A nanobody against PqqD from Microbacterium

The starting design was a 120-residue nanobody that lay against coenzyme PQQ synthesis protein D (PqqD) from Microbacterium, using its CDR loops and part of its framework. Residues are numbered sequentially along each chain, without an antibody scheme.

Target sequence: MSGYRISPHTAWIEASEHDGPDHVVWAAHLGSGAQFEFTDTGWLIWMLLSDGIGDARALATELARIHAELGAEASRSPFDESTVSAFLADLLADGLVVIDV

Starting nanobody: QVQLVESGGALVQPGGSLRLSCAASGFTFRIFVDSWYRQAPGKEREWVAAIDVARGTISYEDSVKGRFTISRDDARNTVYLQMNSLKPEDTAVYYCARWVPEGRQLQLYWGQGTQVTVSS

Co-folded model of the target and the binder:
Amino acid sequence: MSGYRISPHTAWIEASEHDGPDHVVWAAHLGSGAQFEFTDTGWLIWMLLSDGIGDARALATELARIHAELGAEASRSPFDESTVSAFLADLLADGLVVIDV
Amino acid sequence: QVQLVESGGALVQPGGSLRLSCAASGFTFRIFVDSWYRQAPGKEREWVAAIDVARGTISYEDSVKGRFTISRDDARNTVYLQMNSLKPEDTAVYYCARWVPEGRQLQLYWGQGTQVTVSS
């Protein structure tokens, strides 16, 4: 498995573009009508997915880079590959992403 | 009061073409997604196509990709589904649906449906 991409069955927006809070994504599964909200770390992972970064290791690397830019120690990033993989697995189970082969 | 009304459903032969329309009225919110769904007899309603107005992107369910085209006419507040190379398995009631951000969540509105029958 090389990575994930946002499913064509998922519609989403950044909440701030519609008078909502910053660092929040509102998503909907077009087939079921289920609605989701992703905040903070989940928001950032989602935005990186939308930019085409769908491999868990690549996501974790990019999150560590962003974390370091904020002055934090990169080796102590809270966004390790296992955490990112678990989040992506949850998105897959909810039908919001698909495996990009 | 918001309303979506589909039209253009008909009986057509396999390989034929049909254009569905969805006239929208009464919406005052910014449109997020316009979409088409279908429901065949005895089956669950399934997504067919969407145009994401916010992102300017169009997506299709795999079985219709290359045969169906979704489009919008903003001036008429109308959504279209152009269906080419129709197959018997495309027989269904077709619904348009509109997602709008309303308050702190997405809201989904449905039309009443229009019947498409593909049969010799």
């Amino acid at each position: 498995m090389s990575g994930y991409r946002i499913s064509p069955h998922t519609a989403w927006i950044e909440a701030s573009e519609h008078d909502g809070p910053d660092h929040v994504v509102w998503a909907a599964h077009l087939g079921s009508g289920a609605q989701f909200e992703f905040t903070d770390t989940g928001w950032l992972i989602w935005m990186l997915l939308s930019d085409g970064i769908g491999d868990a290791r690549a996501l974790a690397t990019e999150l560590a880079r962003i974390h370091a830019e904020l002055g934090a120690e990169a080796s102590r990033s809270p966004f390790d590959e296992s955490t990112v993989s678990a989040f992506l697995a949850d998105l897959l189970a909810d039908g919001l992403v698909v495996i990009d082969v | 009061q918001v309303q979506l009304v589909e039209s253009g459903g008909a009986l057509v032969q396999p390989g034929g073409s049909l254009r569905l329309s969805c006239a929208a009225s009464g919406f005052t919110f910014r449109i997020f997604v316009d979409s088409w769904y279908r429901q065949a007899p005895g089956k669950e309603r399934e997504w067919v196509a969407a145009i994401d107005v916010a992102r300017g992107t169009i997506s299709y369910e795999d079985s219709v990709k290359g045969r169906f085209t979704i489009s919008r006419d903003d001036a008429r507040n109308t959504v279209y589904l152009q269906m080419n190379s129709l197959k018997p398995e495309d027989t269904a009631v077709y619904y348009c649906a509109r997602w709008v951000p309303e308050g702190r969540q997405l809201q989904l509105y449905w039309g009443q449906g229009t019947q498409v029958t593909v049969s010799s």

In CDR1, R30 rested on target H18, and F32 covered the target strand from A11 to I13. R55 in CDR2 leaned on target W12. Framework residues Y37 and W47 met target L30, with Y37 hydrogen-bonding to its backbone and W47 extending to target P8 and H9. In CDR3, W99 contacted target A28, L30 and G33, while P101 met target I13 and H18. L106 nestled against target I13, W26 and A27 and formed a backbone hydrogen bond with target Q35. All structures and effects on binding described here were computed, not measured.

The first mutant, G103L in CDR3, was predicted to be harmless but no improvement. Glycine had only grazed target W26, and leucine found no lasting partner, so the starting design was kept.

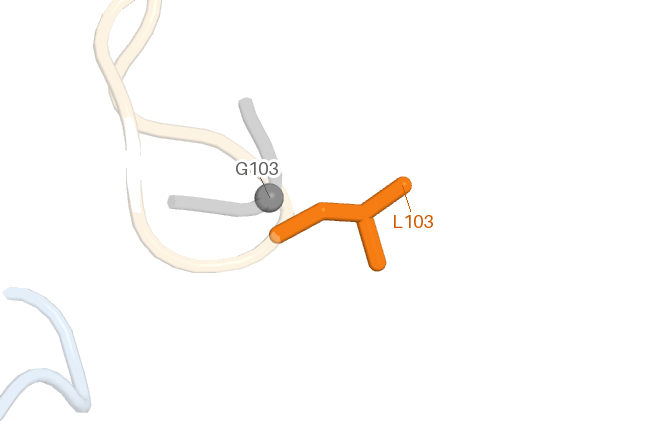
G103L, with no target residue near enough to draw; close-ups show the old side chain in gray, the new in orange and target residues in blue. Throughout, dashed lines are the polar contacts of just the one model drawn; only those that persist from model to model count as bonds in the text.

D52E/R55G in CDR2 was disfavored by the calculation. D52 had brushed target W12 and R55 had lain against it, but the mutant could not be placed reliably. Removing arginine's long side chain from the indole may have mattered, although the mutations were not tested separately.

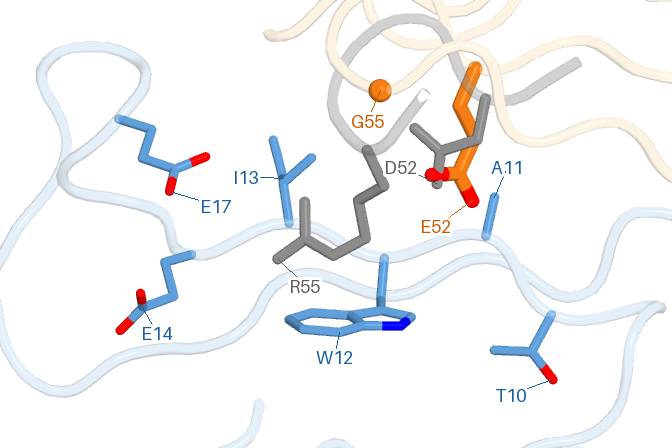
R55G and D52E beside target T10 to E14 and E17.

D52E/R55S/G103T was predicted to diminish binding greatly. It altered the same neighbors of target W12, plus the glycine near target W26, and again yielded no trustworthy binding arrangement. Serine, like glycine, would offer little of arginine's packing surface.

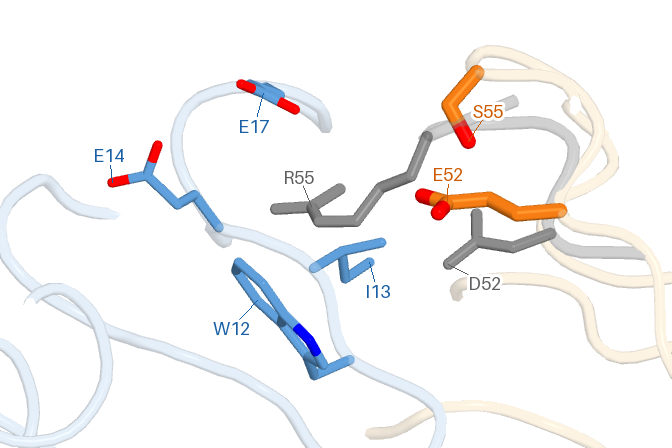
R55S and D52E, laid onto the earlier pose, with target W12, I13, E14 and E17.

V33L/R55L/L106I was predicted to destabilize the complex severely. V33 had sat loosely by target A11 and L30, R55 on target W12, and L106 among target I13, W26 and A27. The mutant's position was too uncertain to trace the cause, but hydrophobic replacements alone evidently did not suffice.

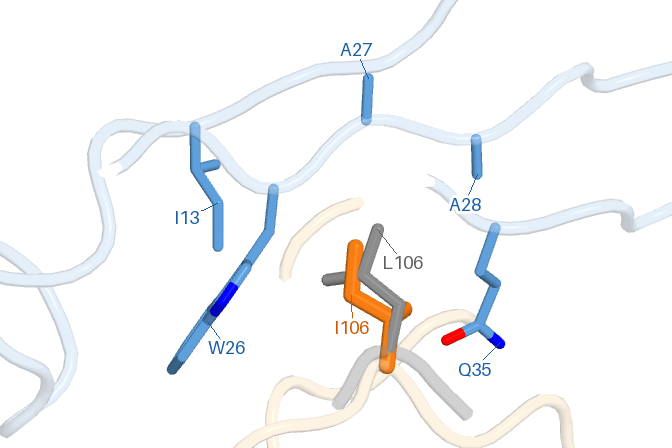
L106I among target I13, W26, A27, A28 and Q35.

F29S/I31N/D52N was predicted to boost binding and became the best design so far. F29 and I31 in CDR1 had lacked stable contacts, whereas S29 hydrogen-bonded to target H18 and N31 to the backbone of target E17. N52 turned a glancing contact with target W12 into a hydrogen bond to its backbone. Elsewhere, R55 gained a salt bridge to target E17, and V33 and A50 settled on target A11 and L30, respectively, while R30 left target H18 and F32 left target A11 and W12. Small polar groups seemed to suit this edge of the target, though the credit belonged to the set.

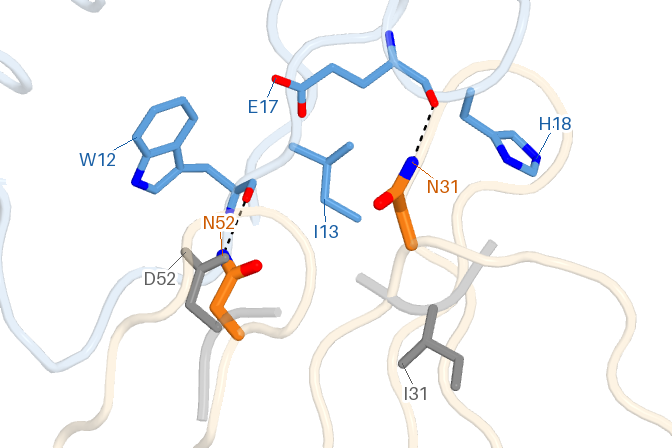
I31N and D52N with target W12, I13, E17 and H18, the old binder laid onto the new pose.

N52V, made on this new background, was predicted to be harmful. Valine merely skimmed target W12, and its side chain could not replace asparagine's hydrogen bond. R55 picked up a bond to that backbone, apparently without compensating. This single mutation suggested that the amide at position 52 was useful in itself.

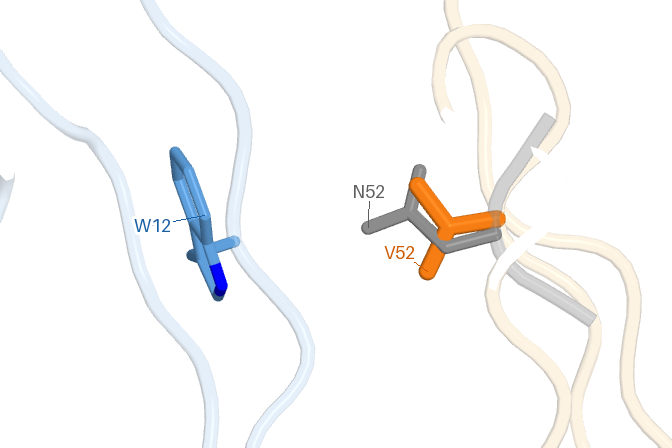
N52V next to target W12.

The calculation also disfavored N31T/P101V. Threonine lost the bond to the backbone of target E17. Valine retained proline's packing against target H18 and W26, but neither its contact with target I13 nor its backbone hydrogen bond to H18. CDR1 reverted toward its starting contacts, and the salt bridge from R55 to target E17 disappeared. Either mutation could have been responsible.

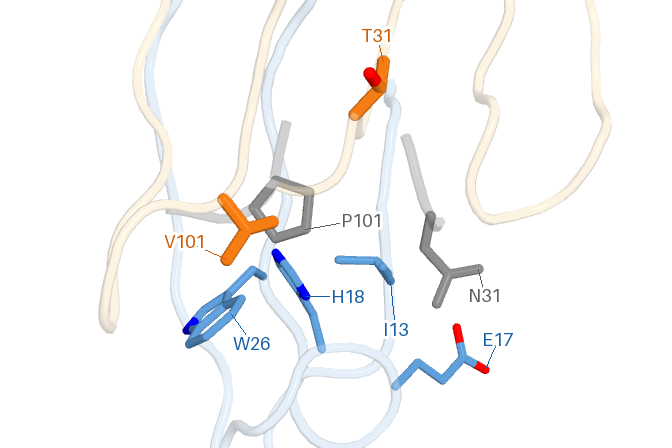
P101V and N31T with target I13, E17, H18 and W26.

G103D/R104Y/L106Q was predicted to diminish binding. None of the new residues held on to the target, and the nanobody shifted. R104 had formed a salt bridge with target E37, while L106 had filled a patch made of target A11, I13, W26, A27 and A28. Polar glutamine was probably a poor match for that nonpolar surface, and tyrosine lacked the charge to pair with a glutamate.

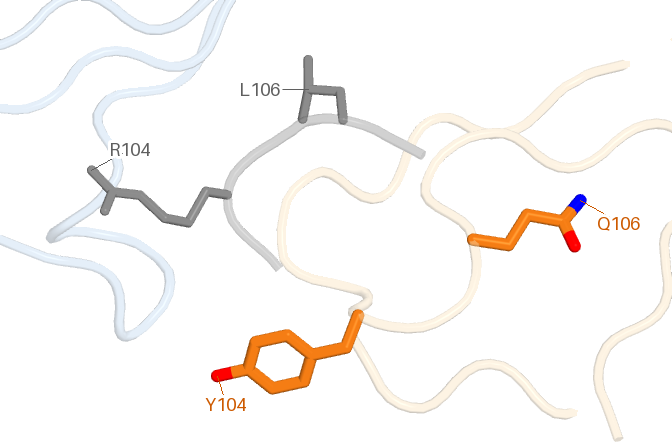
L106Q and R104Y, the old binder laid onto the new pose, with no target residue in drawing range.

G103N was favored by the calculation and was carried forward. Glycine's faint contact with target W26 gave way to an asparagine with no persistent partner, so the contacts did not explain the gain. An effect on the shape of CDR3 was possible, since asparagine adopts glycine-like turn conformations more readily than the leucine tried earlier.

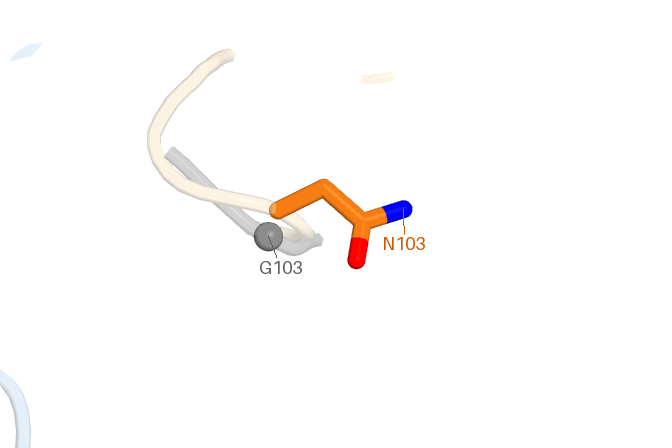
G103N, with no target residue close enough to show.

F32N/P101A/R104Q was predicted to be very harmful. Alanine kept proline's contact with target W26 but let go of target I13 and H18. Glutamine preserved arginine's packing and backbone hydrogen bond with target W26, yet lost the salt bridge to target E37. F32, by then only skimming target I13, had less to lose, so the CDR3 changes seemed the likelier causes.

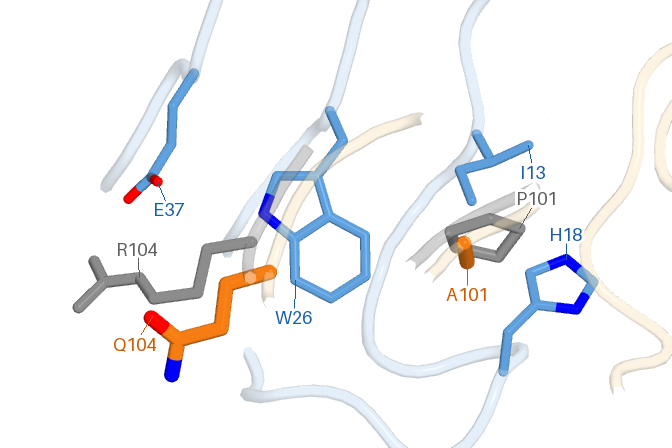
P101A and R104Q with target I13, H18, W26 and E37.

R104L alone was predicted to destabilize the complex. Leucine still lay against target W26 and kept the backbone hydrogen bond, but could not pair with target E37. The comparison suggested that arginine's positive charge contributed something that packing could not replace.

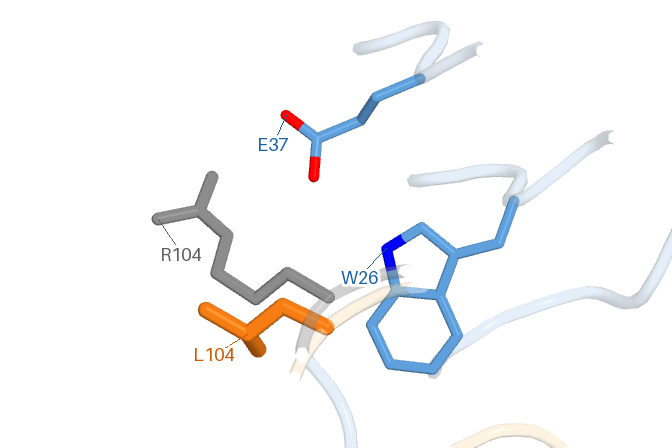
R104L with target W26 and E37.

R30Y left predicted binding about the same and was not adopted. Arginine had formed a salt bridge with target D19, whereas tyrosine made no sustained contact. This ion pair appeared dispensable, as salt bridges can be when water competes well for both partners.

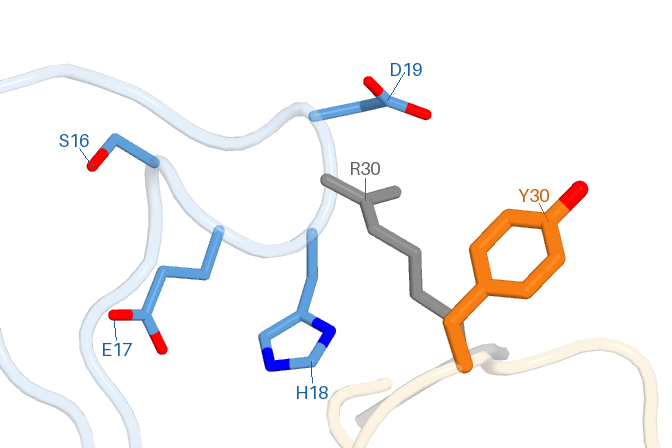
R30Y near target S16, E17, H18 and D19.

S29Y/N31T/N52Q was predicted to be harmless, and the best design so far stayed unchanged. S29 had only a tenuous contact with target H18 at this stage, and tyrosine established nothing durable. T31 gave up the bond to target E17, but Q52 hydrogen-bonded to the backbone of target T10 and W12 and rested on target A11. F32 returned to the target strand, while other contacts, including the R55 salt bridge, lapsed. Gains and losses may have balanced.

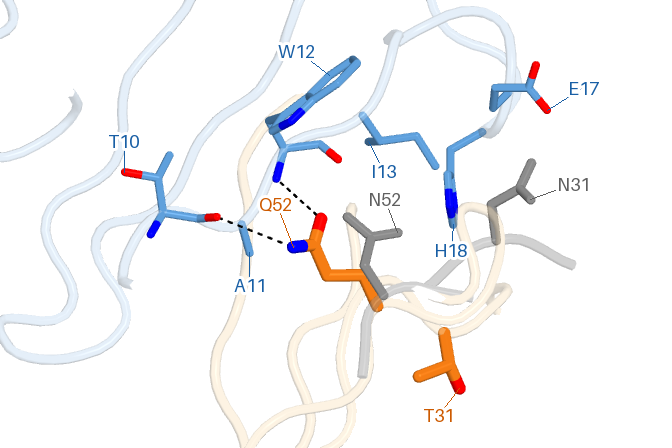
N52Q and N31T with target T10 to I13, E17 and H18.

R30K/S59G/P101Y was strongly disfavored by the calculation. Lysine dropped the salt bridge to target D19, a loss already tolerated in R30Y. Glycine surrendered the hydrogen bond from S59 to the backbone of target P8, along with most of its packing there. Tyrosine at 101 retained target W26 but lost target I13 and H18. Nearby, R104 lost its bonds to target W26 and E37, and Q105 left target Q35, suggesting that the bulky ring had disturbed CDR3.

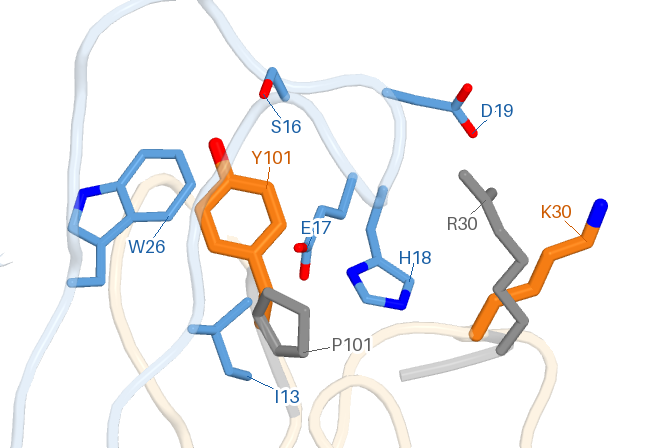
P101Y and R30K with target I13, S16 to D19 and W26.

R55F/L106I was predicted to diminish binding sharply. R55 had combined packing on target W12 with a salt bridge to target E17, and L106 had occupied the nonpolar patch. No dependable pose emerged for the mutant. Loss of charge or isoleucine's branching close to the backbone might have been to blame, but their effects could not be separated.

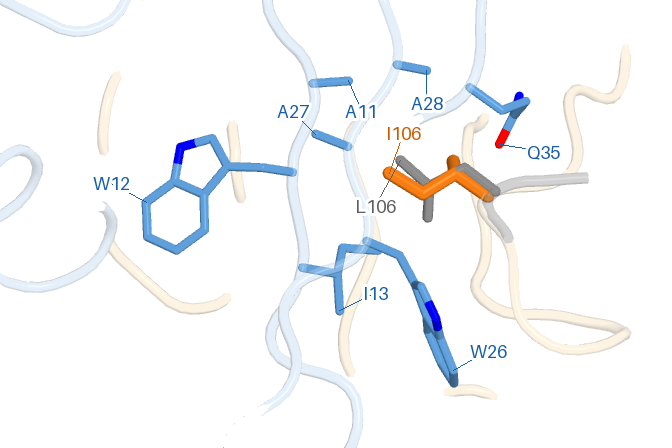
L106I with target A11 to I13, W26 to A28 and Q35.

V53A/L108V was predicted to stabilize the complex and became the best design so far. Neither position, in CDR2 and CDR3 respectively, engaged the target steadily before or after shortening. W47 gained contact with target P8 and A50 lost contact with target L30, which left the improvement without a clear explanation.

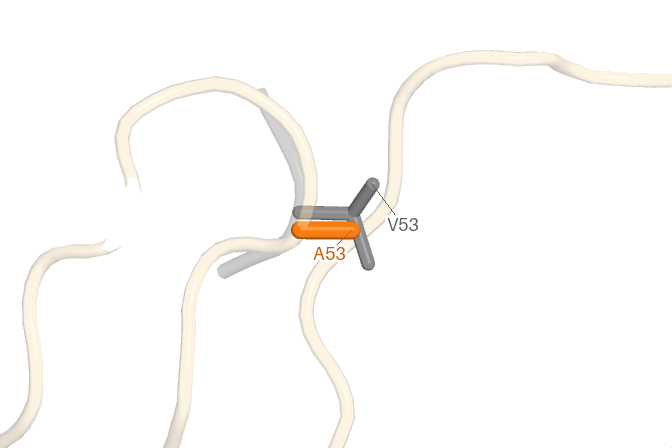
V53A, with no target residue near enough to appear.

Q105R was predicted to be neutral and was not retained. Both side chains lay against target Q35, and the added charge found no partner, suggesting that either long side chain could serve.

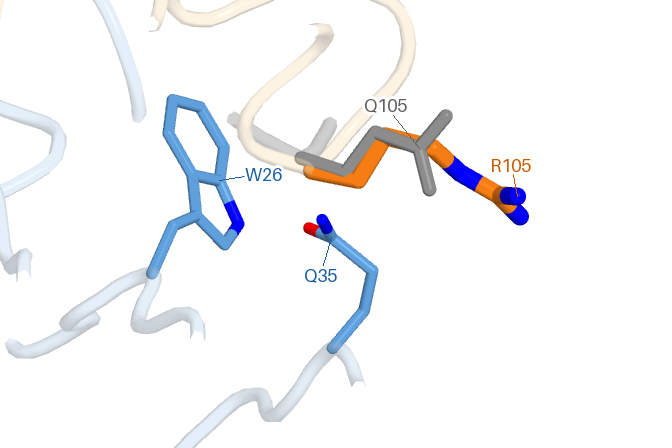
Q105R with target W26 and Q35.

The overall best design carried F29S/I31N/D52N/V53A/G103N/L108V and was strongly favored over the start by the calculation. In its confidently modelled interface, S29 hydrogen-bonded to target H18, and N31 lay against target I13 and H18. R55 now paired with target E14, and R104 held target W26 without a steady salt bridge, so the exact ion pairs were less certain than the packing.

Final nanobody: QVQLVESGGALVQPGGSLRLSCAASGFTSRNFVDSWYRQAPGKEREWVAAINAARGTISYEDSVKGRFTISRDDARNTVYLQMNSLKPEDTAVYYCARWVPENRQLQVYWGQGTQVTVSS

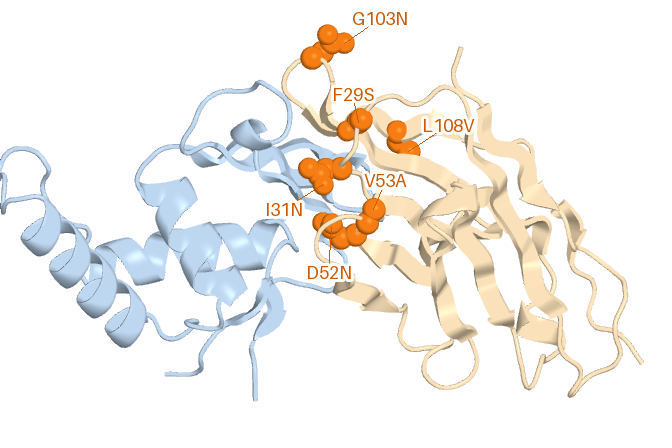
The final complex, with the target pale blue, the binder pale orange and side chains that differ from the start as orange spheres.

For this target, the predictions favor a nonpolar core of binder contacts: leucine at 106 on the patch around target I13 and W26, proline at 101 spanning target I13, H18 and W26, and the aromatic Y37, W47 and W99, which were never varied, around target L30. At the rim, they favor an amide at 52 for the backbone of target W12, and arginines at 55 and 104, each lying on a target tryptophan near glutamates. Small polar residues fit at 29, 31 and 59, although that evidence came from combined mutations. Asparagine at 103 and the smaller pair at 53 and 108 are preferred for unclear reasons, while 30 and 105 allow some latitude. The predictions argue against valine at 52 and losing the charge at 104, and every combination that replaced R55, P101 or L106 was disfavored, even when the replacements looked conservative.